Student: The target is the endoribonuclease YbeY from Cellvibrionales: MIAVVHIDRDEGLEAPDDDSFSRWVNAALVSGQHAGCFTPEVSVRIAGEREITAFNQQYRDRNRPTNVLSFPASVPPEVESGLLGDIVICAPVVIAEAREQECSLESHWAHLTVHGTLHLLGFDHIRDDEAEIMEALEVSALAELGFGNPYHSPTESEILTS

The starting design is a 70-residue minibinder: RRRRVPGAILLVAESPGGPQRMVRVLLAEDLGDDVVVLLQRGDEEPRVRRLSELPPELRARVEERLRRRR

How does it sit?

Tutor: All structures and binding outcomes here are computed predictions, not measurements. On the binder's first two strands, I9, L11 and M22 gather around target F55, while R24 pairs with target D86 and L26 rests on target L83. The binder's loop residues R4, P6 and Q20 meet target E41, H6 and Q58 respectively, and its helix offers R65 and R68 to target D8.

Student: Is G7E/L26R harmful or helpful to the complex?

Tutor: Very harmful, the prediction says. Binder G7 only grazes target H6 and S43, and L26 lies against target L83. The variant has no reliable placement. A charge may suit that hydrophobic contact poorly, but either substitution could be responsible.

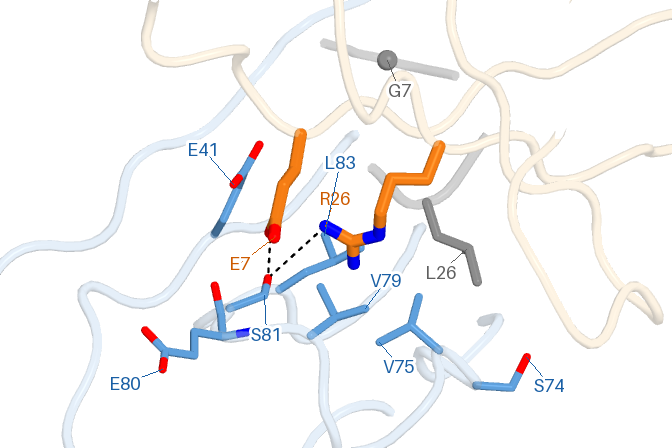
G7E/L26R near target E41, V79, E80 and L83, with old side chains gray, new ones orange and target residues blue. These views use one predicted model apiece and draw its polar contacts as dashes; the text counts only contacts that most of the models share.

Student: Does Q20H favour or disfavour binding?

Tutor: It is predicted to disfavour it. Histidine keeps this loop position's backbone hydrogen bond to target Q58, but the binder shifts, losing contacts that include its R4 salt bridge to target E41. The cost seems to arise away from the substitution.

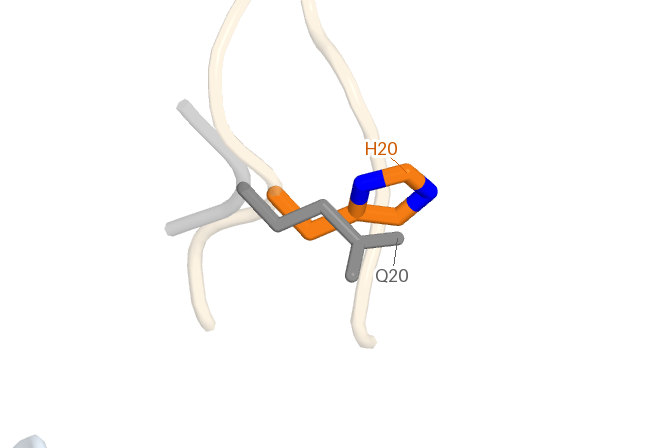
Q20H, with no target residue near enough to be drawn.

Student: Does I9P/L11F bind more tightly or more loosely than the running best?

Tutor: Far more loosely, by prediction, with no dependable pose. On the first strand, binder I9 covers target F55, F71 and D86, and L11 covers target E51, A54 and F55. Proline may disrupt the strand, or phenylalanine may crowd the target's helix.

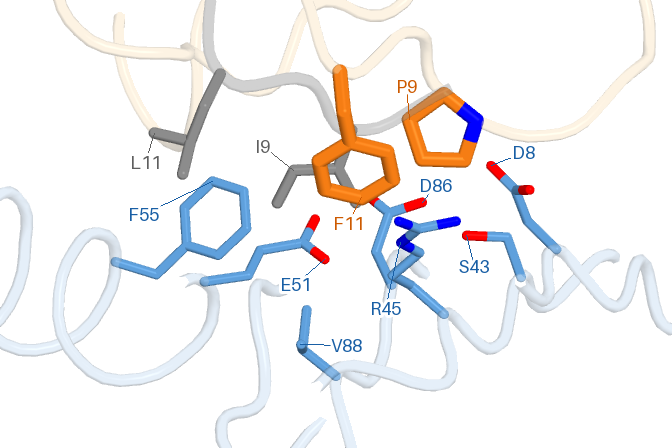
I9P/L11F near target E51, F55, D86 and V88.

Student: How does R21K/R65E alter recognition of the target?

Tutor: Predicted recognition worsens. At binder position 21, lysine skims target Q58 just as arginine does. On the helix, E65 gives up the salt bridge to target D8 and finds no lasting partner. That is the likelier cost, though the substitutions are not separated.

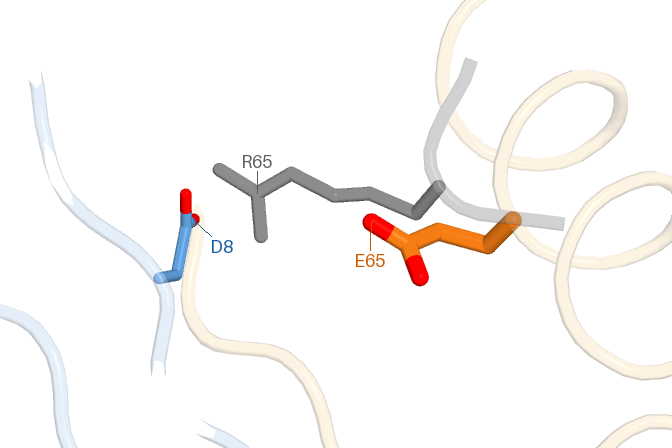
R65E beside target D8.

Student: Does I9V/L11V improve or worsen binding?

Tutor: It worsens predicted binding. Binder V9 keeps isoleucine's partners, while V11 trades target E51 for Q58, and binder M22 loses its hydrogen bond to that glutamine. The shorter side chains may fill this patch less well.

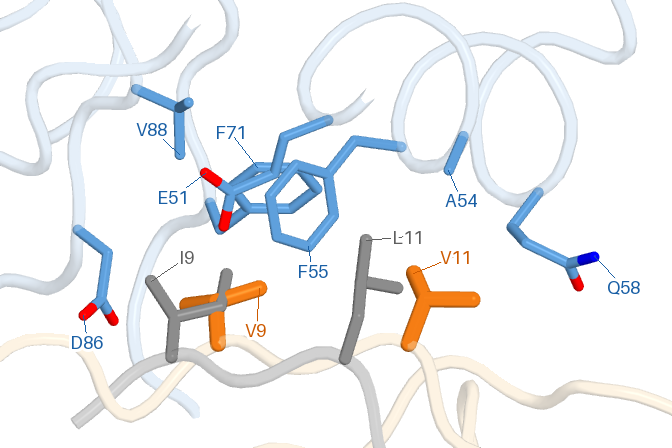
I9V/L11V near target E51, A54, F55, Q58 and F71.

Student: Is L10A/R24L helpful or harmful?

Tutor: Very harmful in the model, which finds no convincing pose. Binder L10 hardly reaches target F55. R24, however, lies on target F71, hydrogen-bonds to the backbone of F71 and P72, and pairs with D86. Leucine cannot make those polar bonds, so I suspect R24L, although L10A could affect the fold.

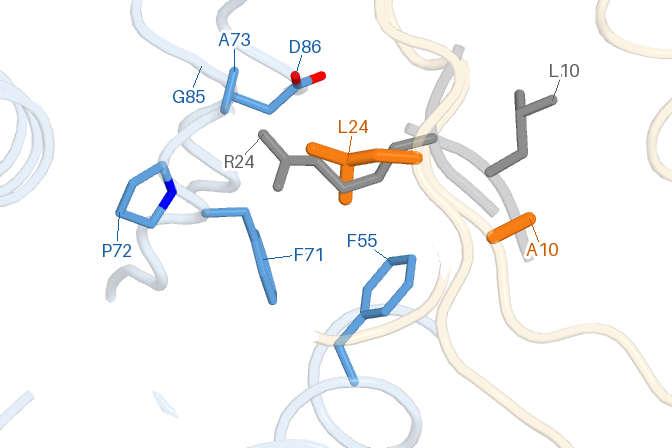
L10A/R24L near target F55, F71, P72 and D86.

Student: Does M22I favour or disfavour binding?

Tutor: It favours predicted binding and becomes the running best. Isoleucine keeps methionine's contacts with target F55 and F71 and the backbone hydrogen bond to Q58, and now also nestles against Q58. Binder L38 gains target P76. A branched hydrophobic side chain suits a strand and probably fits these rings more snugly.

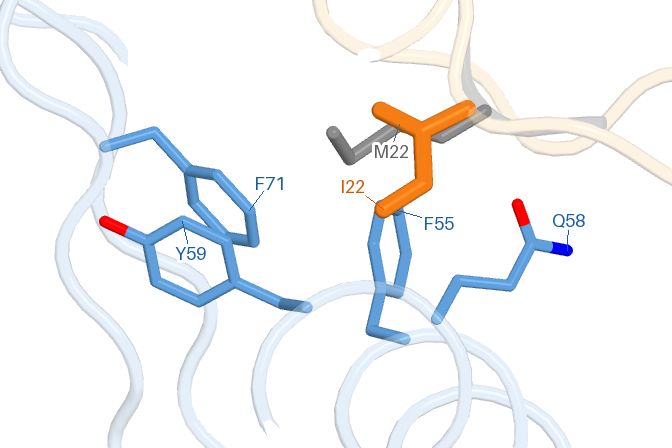
M22I among target F55, Q58, Y59 and F71.

Student: Is binding tighter or looser with G7N/R24W?

Tutor: It is expected to be much looser, and no trustworthy pose emerges. Binder G7 only brushes target S43, whereas replacing R24 removes the charge that pairs with target D86. Tryptophan's ring seems a poor stand-in, though losing glycine's flexibility may contribute.

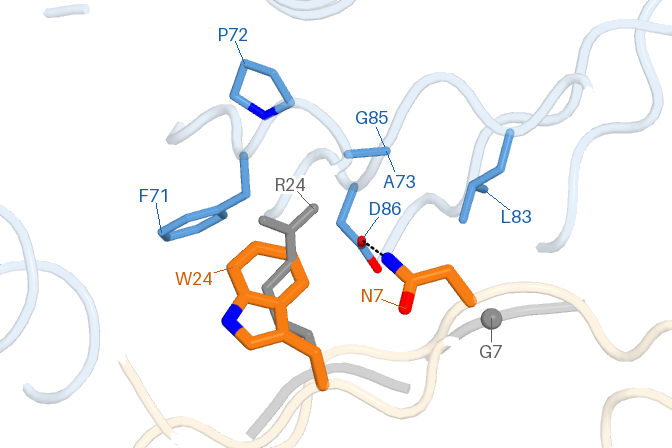
G7N/R24W near target F71, P72, A73 and D86.

Student: What does P6R/G18S do to recognition?

Tutor: Predicted recognition improves, and both loop substitutions join the running best. Binder position 6 moves from target H6 to E41, an acidic partner suited to arginine, and binder L27 gains target V79. Position 18 stays clear of the target before and after. P6R is the more visible explanation, but this step does not isolate it.

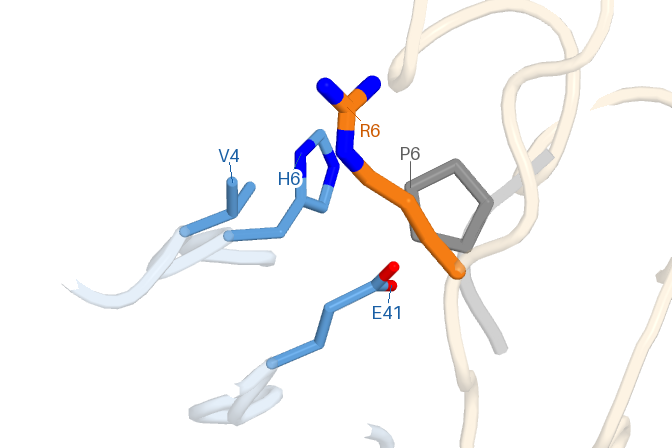
P6R near target V4, H6 and E41.

Student: Does L11H/L27A improve or worsen binding?

Tutor: It greatly worsens predicted binding, leaving the placement uncertain. A polar ring replaces the binder leucine lying on target E51, A54 and F55, and a small methyl group replaces the side chain on target V79. Either could cost hydrophobic contact.

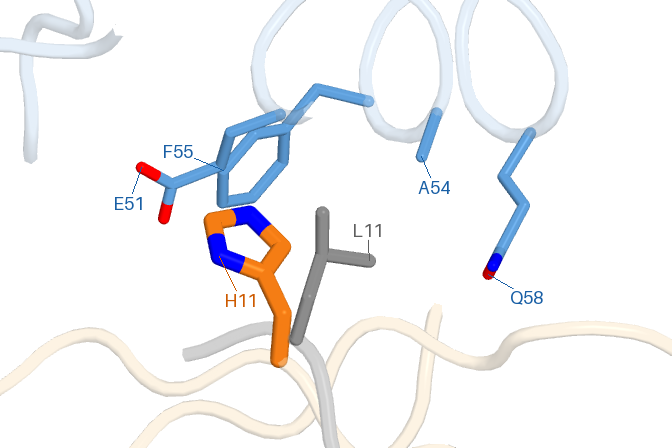
L11H laid onto the earlier design's pose, near target E51, A54, F55 and Q58.

Student: Does R1M/Q20E/L27E harm or help the complex?

Tutor: It does great harm, as modelled. Binder position 1 has no stable contact either way. E20 loses the backbone hydrogen bond to target Q58, E27 only grazes target V79, and binder I22 slips from target Q58 to Y59. The contacts do not reveal which substitution drives this.

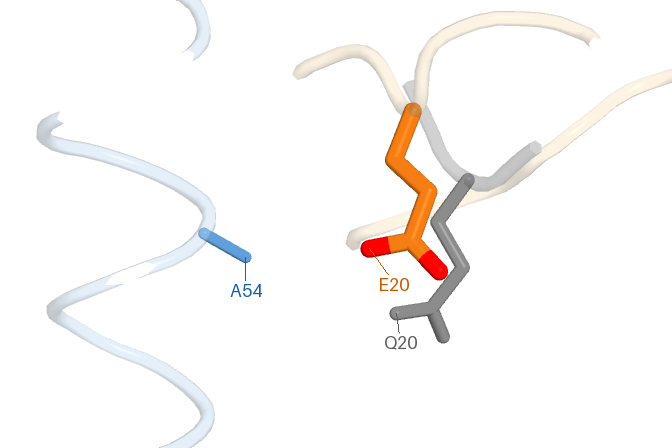
Q20E near target A54.

Student: Is R24L/R65M favourable or unfavourable for binding?

Tutor: Strongly unfavourable, by prediction. Binder L24 still touches target F71 but loses the hydrogen bonds to the target's backbone and the salt bridge to its D86. M65 lets go of target D8 and R45. New contacts elsewhere apparently cannot make up for both charge pairs.

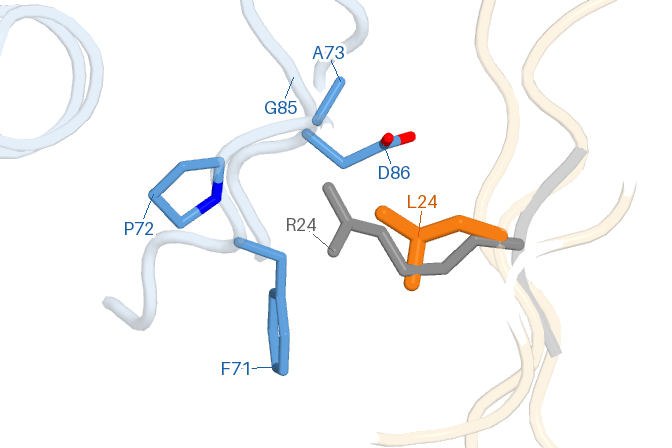
R24L near target F71, P72, A73 and D86.

Student: Does L27R bind more tightly or more loosely than the running best?

Tutor: Much more loosely, in the prediction. Leucine on the binder's second strand rests on target V79, whereas arginine merely skims V79, E80 and S81, forming no salt bridge. Binder I22 also leaves target Q58, so losing this foothold may unsettle the strand.

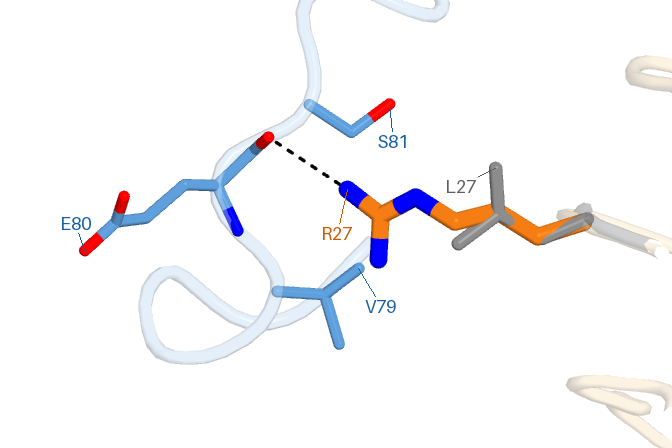
L27R near target V79, E80 and S81, with the old binder laid onto the new pose.

Student: How does R3Y/Q20E/L27E change recognition?

Tutor: Predicted recognition improves, and all three enter the running best. Binder E20 keeps the backbone hydrogen bond to target Q58 and adds a salt bridge to target R50. E27 stays on target V79, presumably through its carbon stem. Position 3 has no lasting contact before or after, but binder V5 gains target V4 and H6.

The same glutamates fare far worse alongside R1M, so their value depends on the binder's N-terminal residues in a way the contacts do not explain.

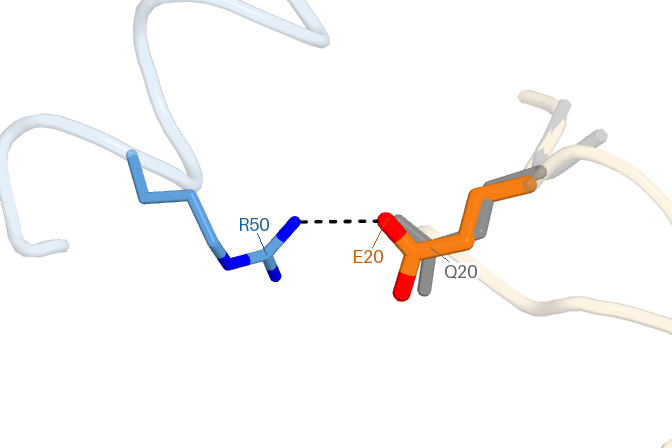
Q20E beside target R50.

Student: Is binding better or worse with I9V/L11W/E27T?

Tutor: Predicted binding is far worse, with no credible pose. These substitutions shorten the binder side chains on target F71 and V79 and put a large ring where leucine meets target A54 and F55. Crowding is plausible, but the effects cannot be separated.

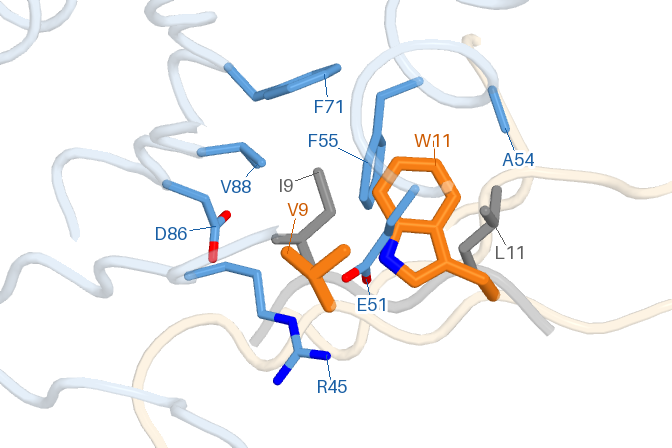
I9V/L11W laid onto the earlier design's pose, near target E51, A54, F55 and F71.

Student: Is R21F harmful or helpful?

Tutor: Very harmful, according to the model. Binder R21 hardly touches target Q58, and phenylalanine hardly touches target Y59. Yet the pose shifts: binder Y3 reaches target V79 and E80, while R6 loses its bonds to target E41. The local contacts do not explain why.

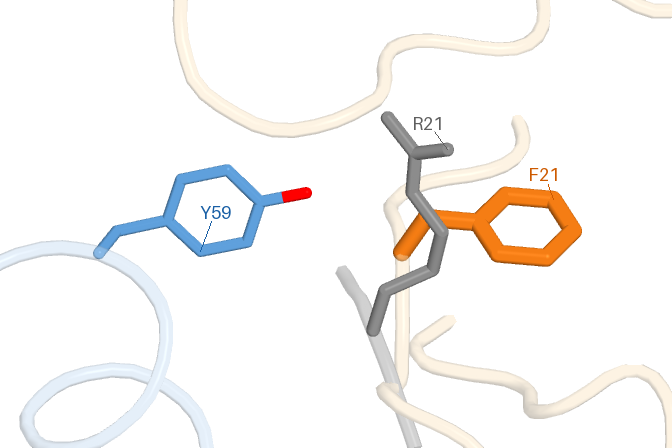
R21F near target Y59, with the old binder laid onto the new pose.

Student: Does A8I favour or disfavour binding?

Tutor: It strongly disfavours predicted binding. Alanine on the binder's first strand just brushes target S43 and D86, while isoleucine presses on target H6, S43 and L83. The binder moves, parting its V5 from target V4 and its R6 from target E41. The extra bulk probably wedges the partners out of position.

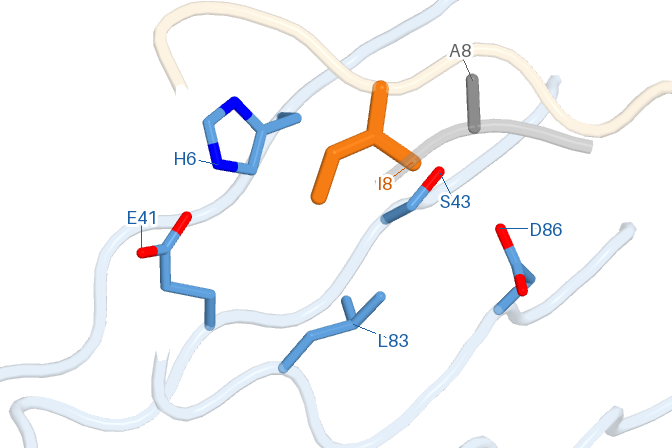
A8I near target H6, E41, S43, L83 and D86.

Student: Which design is best overall?

Tutor: The one carrying R3Y/P6R/G18S/Q20E/M22I/L27E, with a confidently modelled interface and far better predicted binding than the start: RRYRVRGAILLVAESPGSPERIVRVLEAEDLGDDVVVLLQRGDEEPRVRRLSELPPELRARVEERLRRRR

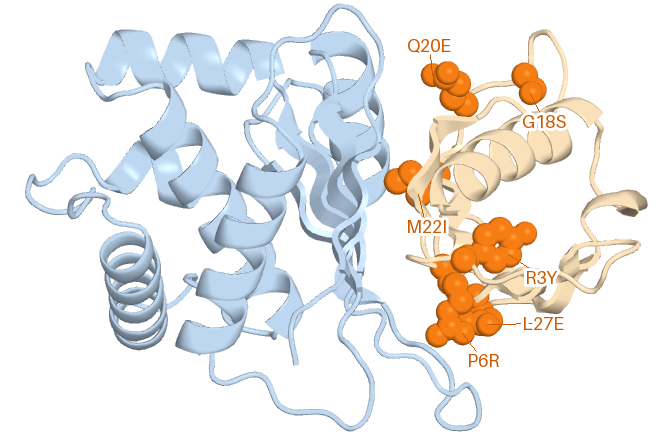
The whole final complex, with the target pale blue, the binder pale orange and side chains that differ from the start as orange spheres.

Student: What does this target want from a binder?

Tutor: The predictions favour medium-sized hydrophobic side chains, binder I9, L11 and I22, over target F55 and F71, with I22's backbone bonded to target Q58. Around these they favour complementary charges: binder R24 at target D86 and the nearby backbone, R6 at target E41, R65 and R69 at target D8, and E20 at target R50. Binder position 27 should keep contact with target V79, as leucine does and glutamate can, and position 8 should stay small.

They argue against isoleucine at binder position 8, histidine at 20, phenylalanine at 21 and arginine at 27, each tested alone. They also discourage replacing L11, R24 or R65, though that evidence comes only from combined substitutions.